The starting design is an 85-residue minibinder that lays four strands and an acidic loop against a mostly helical face of a death domain-containing protein from Araneoidea. All structures and binding effects here are computed, not measured.

Target sequence: MASYFIYIHQLPFQPRRELCRILDADTRWEELGGIHMDYDVKTLTLIGQVLQRDKSPTWELLNKYSEQNGTIKRLFVMLARMDHQRAMSVLKPYVEE

Starting binder: NPLAVPGIRVLDVRRIAPREVMVDLMVDGAELSDAEIDRNKALIREKARRLLGARRVKFLIVKGPPNGGDDEDAVIYTTVDSAPQ

The predicted pose of the binder on its target:
């Protein structure tokens, strides 16, 4: 039984959309991107500007992290360090062994 | 949090069956040995039995890499423990 869900771009649409709804609503995508993904303020500001176009900042943040070969496992650990139980629950089926 | 114990971060506790709870734990890898983790699991299992009536405890453990290593080297695993009779 091999895992088919390693990289963020492999995450199915429905769990990715739910993750975005959670982190957009509580605005913790900023903490995730700045503290845990080590993006600078300029980058986070540009990501946040997508709200002006009625788009998800979390979706954009995940696209950027995915371009750097971000994995679902790394994302899950970051959310655990943030004590973000709701977001962790979305990813749990994709990181359990 | 009714299941809090020293030495380990309890991220979530939820009932998944009438006598079974799920406990999510965060362990920074350099802070606790495997033996210490097992002792804390046993303490949590006993509290879950006593306070929540749980016969079984399923753990999700996120053990971070030692000393700020790469998070890809973290260990994420589950176990299911029953209280001894």
């Amino acid at each position: 039984m091999a895992s088919y869900f390693i990289y963020i771009h492999q995450l199915p649409f429905q769990p990715r959309r739910e993750l975005c709804r959670i982190l957009d609503a509580d605005t913790r995508w900023e903490e995730l991107g700045g503290i845990h993904m080590d993006y600078d303020v300029k980058t986070l500001t540009l990501i946040g500007q997508v709200l002006q176009r009625d788009k998800s900042p979390t979706w954009e943040l995940l696209n950027k992290y995915s371009e750097q070969n971000g994995t679902i496992k790394r994302l899950f650990v970051m959310l655990a360090r943030m004590d973000h139980q709701r977001a962790m629950s979305v990813l749990k089926p994709y990181v359990e062994e | 949090n009714p299941l809090a114990v020293p030495g380990i971060r309890v991220l979530d506790v939820r009932r998944i069956a009438p006598r079974e709870v799920m406990v999510d734990l965060m362990v920074d890898g350099a802070e606790l040995s495997d033996a210490e983790i097992d002792r804390n699991k046993a303490l949590i299992r006993e509290k879950a039995r006593r306070l929540l009536g749980a016969r079984r405890v399923k753990f999700l453990i996120v053990k971070g890499p030692p000393n700020g290593g790469d998070d890809e080297d973290a260990v994420i695993y589950t176990t299911v423990d029953s209280a001894p009779q």

On the binder's first strand, R9 hydrogen-bonds to the backbone of target A80, and L11 rests against target A80, D83 and M88. The second strand makes salt bridges to target K92 and R81, while L60, V62 and I76 on the third and fourth cover a patch around target F76. The binder's loop, with D70, D71 and E72, meets target K73, R74 and R81.

## Trial 1: A74G

A74G, in the binder's loop, is computed to be strongly unfavorable. The alanine makes a backbone hydrogen bond to target K73, whereas the variant cannot be placed reliably on the target. Glycine could make the same bond, so the cost may lie in a more flexible backbone.

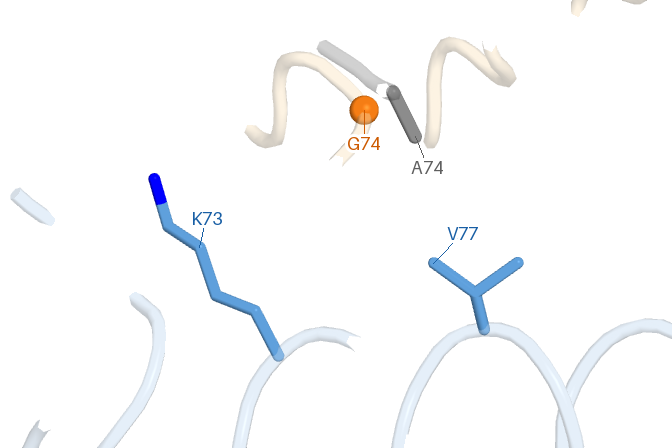
A74G near target K73 and V77, with the old side chain in gray, the new in orange and target residues in blue. Here and below, any dashes link polar atoms that lie close in one sampled model; a bond that most other predictions lack is treated as absent in the text.

## Trial 2: R9V and D24Q

Together, R9V and D24Q are predicted to be very harmful. Binder R9 bonds to the backbone of target A80, and D24 pairs with target K92. With both replaced, no dependable binding mode emerges. Losing the charge pair is a plausible cause, but the two effects cannot be separated.

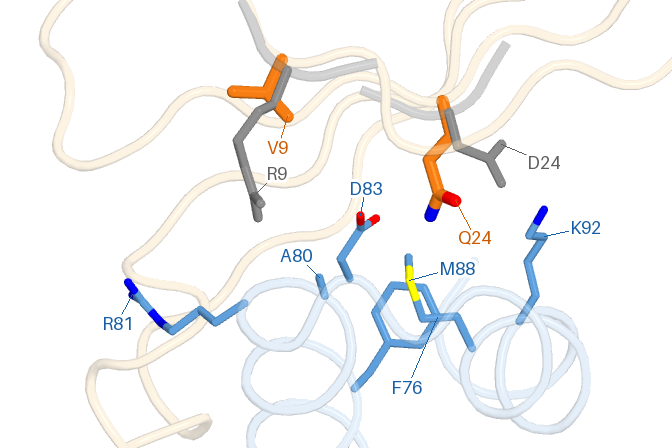
R9V and D24Q, laid onto the earlier design's pose, with target A80, R81, D83 and K92.

## Trial 3: L11R

L11R on the first strand is also computed to be highly unfavorable, so the starting design remains the current lead. Leucine fits against target A80, D83 and M88, while the arginine variant has no convincing placement. A long, charged side chain probably suits this partly nonpolar spot poorly, even with an aspartate nearby.

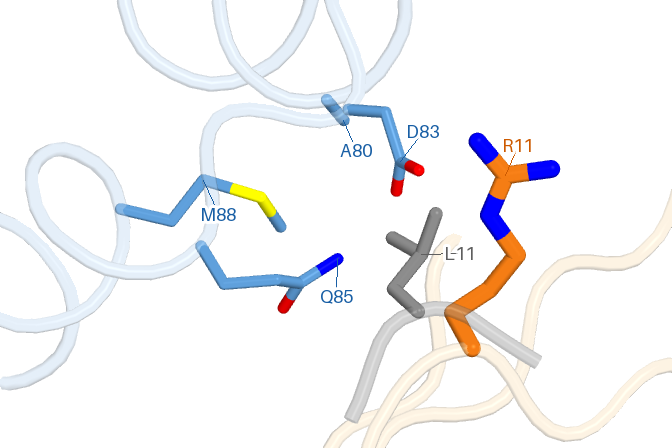
L11R among target A80, D83, Q85 and M88.

## Trial 4: G64L

G64L on the third strand is predicted to be helpful and is carried forward. Glycine only grazes target R81, but leucine lies against it. Arginine has a hydrocarbon stem that a nonpolar neighbor can cover, and this gain seems to outweigh the lost packing between binder D71 and target R74.

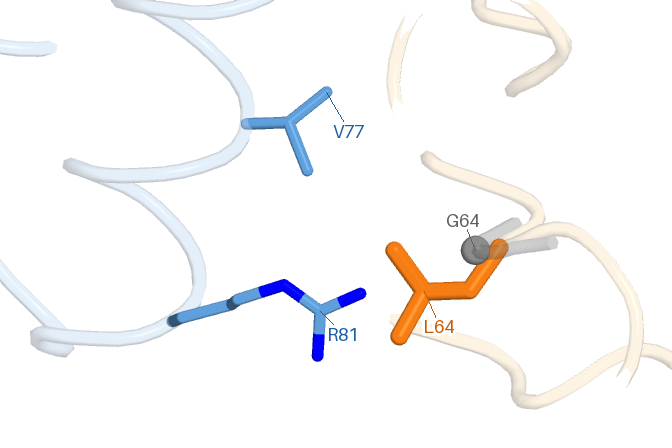
G64L beside target V77 and R81.

## Trial 5: D12G and R14D

The first-strand pair D12G and R14D is computed to be favorable, and both join the current lead. Binder R14 puts a positive charge close to target K92; aspartate removes it and hydrogen-bonds to target Q85. G12 gives up most of the old contact with Q85, and binder R9 gains a salt bridge to target D83. Relief of repulsion is an attractive explanation, though neither substitution is tested alone.

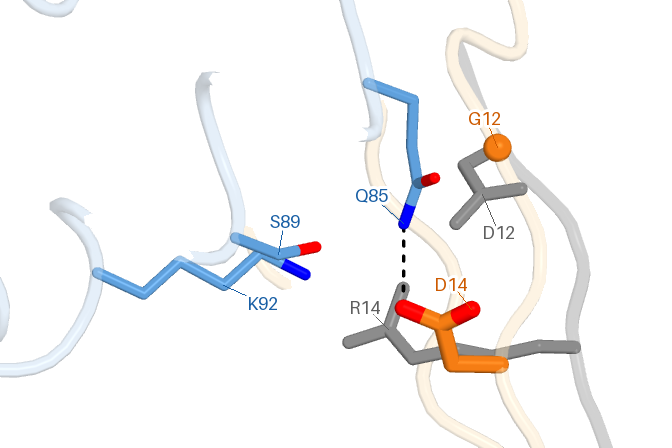
R14D and D12G with target Q85, S89 and K92.

## Trial 6: L60R

L60R on the third strand is predicted to be very harmful. Leucine touches both target F76 and K92, and arginine keeps only K92. Binder V62 also loses target F76 and A80, and the bridge from binder R9 to target D83 opens. The charge appears to disrupt a hydrophobic patch, at a cost that a new bridge from binder D14 to target K92 does not cover.

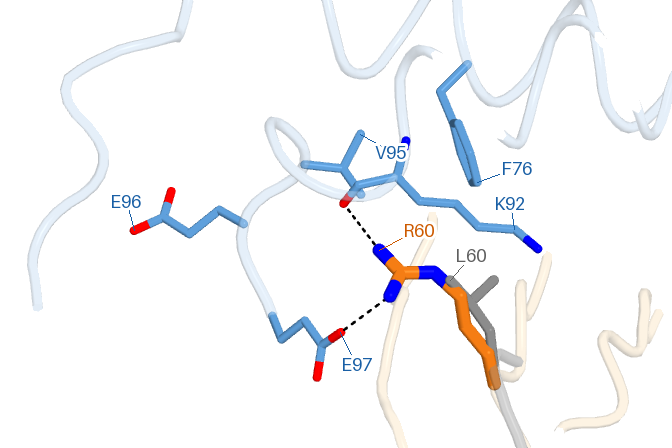
L60R near target F76, K92 and V95.

## Trial 7: M26L and T78Y

Combining M26L and T78Y is computed to be favorable, and this variant becomes the current lead. On the second strand, methionine reaches target A80 and R81, while leucine touches just A80. On the fourth, tyrosine trades threonine's contact with target E96 for a glancing one with K92. Binder D71 regains its packing against target R74, and V62 loses target F76. These exchanges do not readily explain the gain.

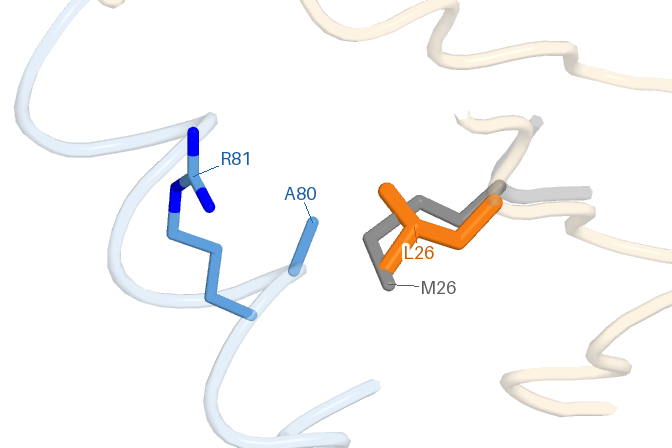
M26L beside target A80 and R81.

## Trial 8: A74D and I76V

A74D with I76V is predicted to be severely harmful. In the current lead, A74 bonds through its backbone to target K73, and I76 spans target K73, F76 and V95. The variant's position on the target is uncertain. Another acid may unsettle an already acidic loop, and the shorter valine may cover less surface.

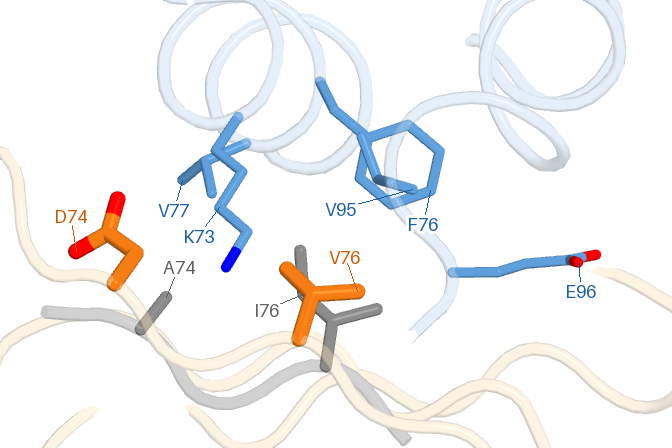
I76V and A74D with target K73, F76, V77 and V95.

## Trial 9: D14R and Y78G

D14R and Y78G together are computed to be strongly unfavorable. Arginine still touches target Q85, but loses the hydrogen bond and again brings a like charge near target K92. Binder G78 makes no lasting contact, and L60 slips off target F76. This fits the repulsion proposed in trial 5, although glycine could also weaken the fourth strand.

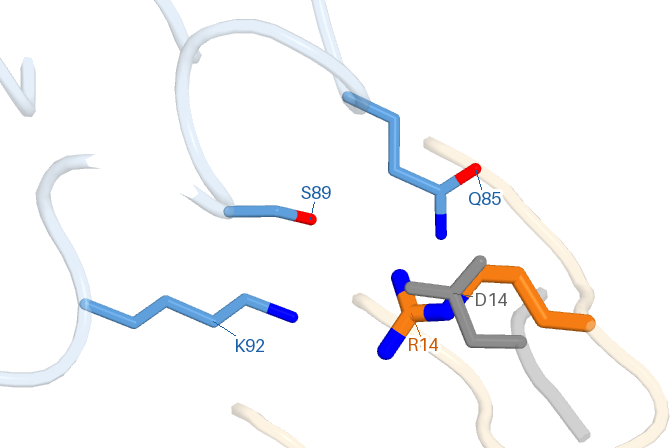
D14R near target Q85, S89 and K92.

## Trial 10: L26P and I76F

The pairing of L26P and I76F is predicted to be very harmful. Binder L26 normally meets target A80, and I76 meets target K73, F76 and V95, but the variant yields no trustworthy complex. Proline lacks the amide hydrogen used in strand pairing, and phenylalanine may be too bulky here; either could be responsible.

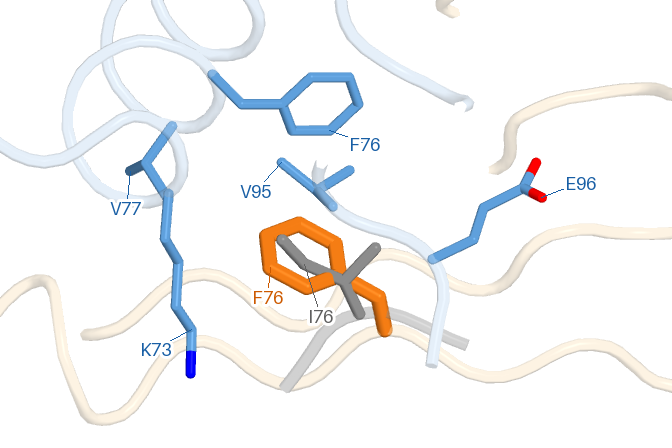
I76F among target K73, F76, V77 and V95.

## Trial 11: D71P and I76V

D71P plus I76V is computed to be unfavorable. Proline keeps the loop against target R74 and V77 and adds M78, but forfeits the salt bridge to R81. Valine retains target F76 while losing K73 and V95. New hydrogen bonds from binder G69 and Y78 apparently fail to make up for the missing charge and reach.

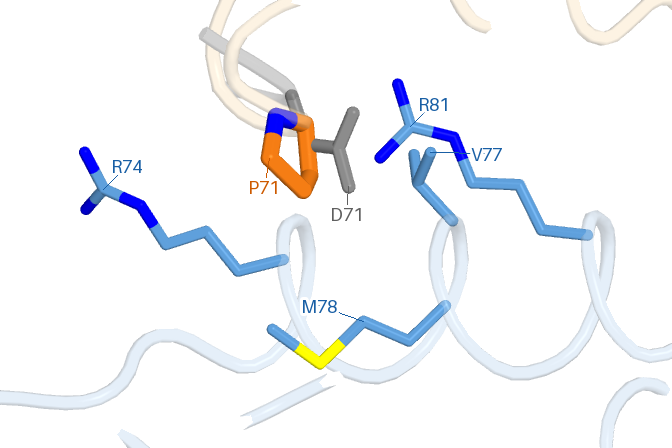
D71P with target R74, V77, M78 and R81.

## Trial 12: L11N and Y77K

L11N with Y77K is predicted to be harmless but no real gain, so the current lead stands. Asparagine stays against target M88 and replaces leucine's other packing with hydrogen bonds to target D83 and the A80 backbone, while binder R9 loses its bridge to D83. Binder position 77 has no steady contact either way. In contrast to trial 3, a compact polar residue seems to fit at position 11.

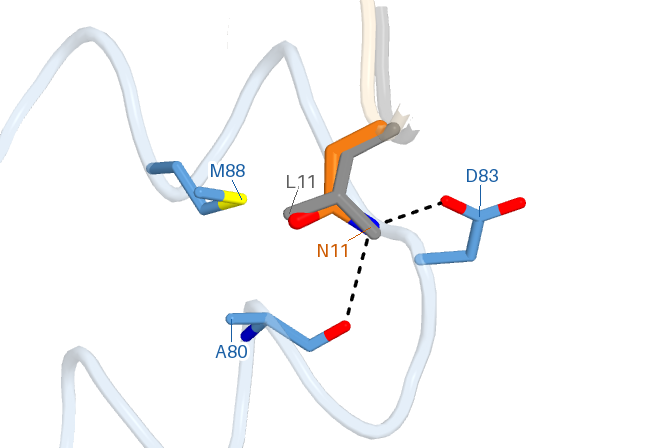
L11N among target A80, D83 and M88.

## Trial 13: G69Y and E72D

The loop substitutions G69Y and E72D are computed to be unfavorable. Neither residue at binder position 69 engages the target consistently. D72 preserves the salt bridge to target R74 and the backbone bond to K73, but loses target T71 altogether, along with the packing against K73. That suggests glutamate's extra methylene matters, though a cost from the tyrosine cannot be excluded.

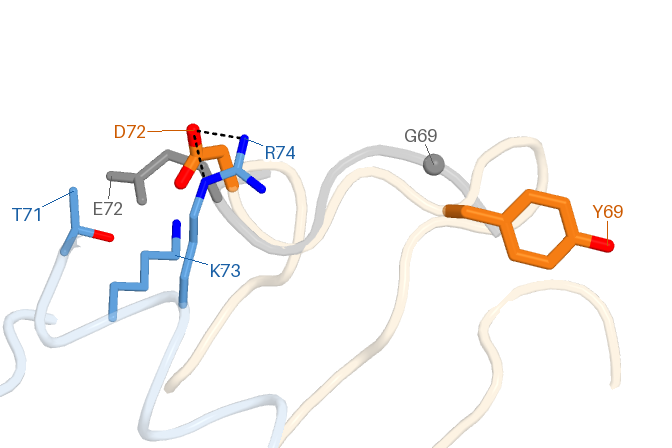
E72D and G69Y with target T71, K73 and R74.

## Trial 14: A74W and Y77H

Introducing A74W and Y77H is predicted to be highly harmful. Binder A74 supplies a backbone bond to target K73, Y77 has no regular partner, and the variant does not dock convincingly. Since position 77 accepts a change in trial 12, suspicion falls on the large tryptophan, which may distort the loop.

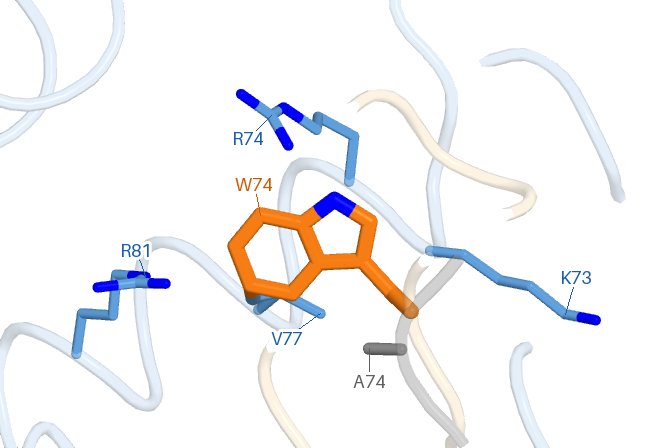
A74W near target K73, R74, V77 and R81.

## Trial 15: D71Y and I76V

D71Y alongside I76V is computed to be strongly unfavorable. Tyrosine hydrogen-bonds to target H36 and R81 and lies across R74, V77 and M78, yet the salt bridge to R81 is gone. Valine again reaches only target F76, and binder E72 loses its packing on target T71 and K73. Trial 11 shares the valine and suffers less, so the ring probably disturbs the loop more than proline does.

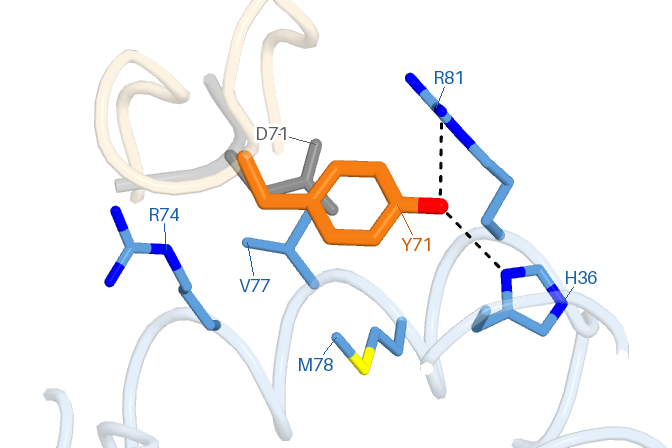
D71Y with target H36, R74, V77, M78 and R81.

## Trial 16: L64R and D70G

L64R and D70G are jointly predicted to be very harmful. The current lead sets L64 against target R81 and pairs D70 with target R74; the variant has no reliable placement. Both substitutions make the binder more positive opposite these arginines, which is a likely source of trouble.

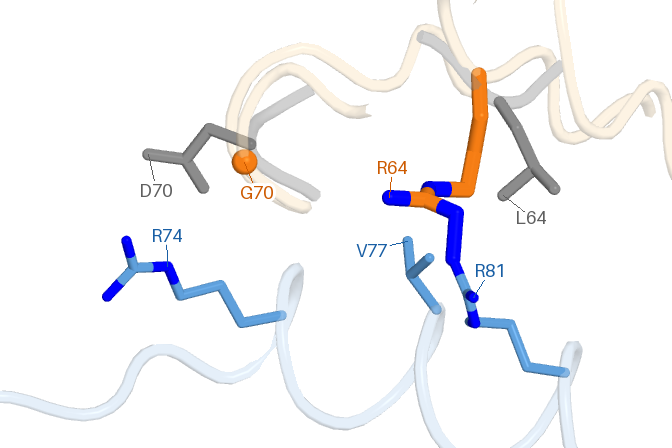
L64R and D70G near target R74, V77 and R81.

## Trial 17: G12Y

G12Y on the first strand is computed to be highly unfavorable. Tyrosine presses against target Q85, which glycine hardly reaches, and binder D14 and D24 both lose their hydrogen bonds to that glutamine. The ring appears to gain its contact by crowding out a more useful polar network.

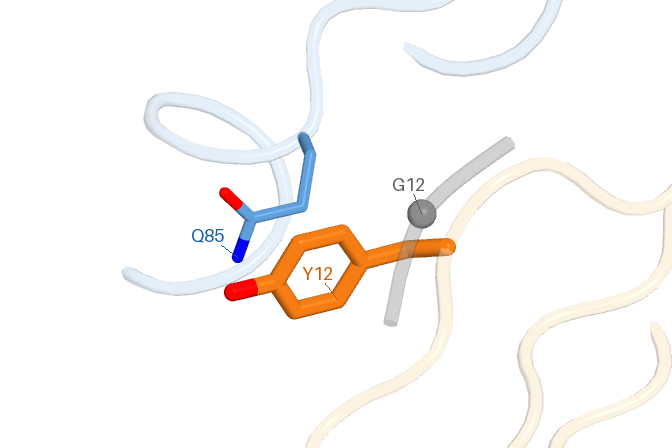
G12Y beside target Q85.

## The overall lead and what the target favors

The best design is the variant from trial 7, which carries D12G, R14D, M26L, G64L and T78Y. It is predicted to be far more favorable than the start, and its interface is modelled with confidence.

Final binder: NPLAVPGIRVLGVDRIAPREVMVDLLVDGAELSDAEIDRNKALIREKARRLLGARRVKFLIVKLPPNGGDDEDAVIYYTVDSAPQ

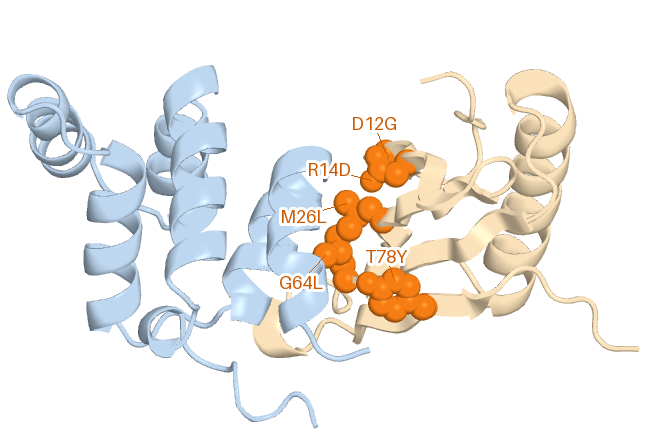
The whole final complex, with the target in pale blue, the binder in pale orange and side chains that differ from the start as orange spheres.

The predictions favor medium-sized aliphatic side chains across the binder's strands: L26 and V62 on target A80, L60 and I76 around target F76, and L64 against target R81. Binder position 11 suits leucine and appears to tolerate asparagine. Around this center, they favor acids facing the target's basic residues. Binder D70 and the long E72 pair with target R74, D71 with target R81, and D24 with target K92. Binder D14 and D24 share target Q85, with G12 apparently leaving them room, while R9 meets target D83 and A74 holds a backbone bond to target K73.

The predictions argue against arginine at binder positions 11 and 60, glycine at 74 and tyrosine at 12. With less certainty, because the substitutions come in pairs, they also disfavor arginine at 14 or 64, removing or shortening the loop's acids, proline at 26, a bulky or acidic residue at 74, and either valine or phenylalanine at 76. On this target, added contact seems worthwhile only when it leaves the surrounding charge pairs and hydrogen bonds largely intact.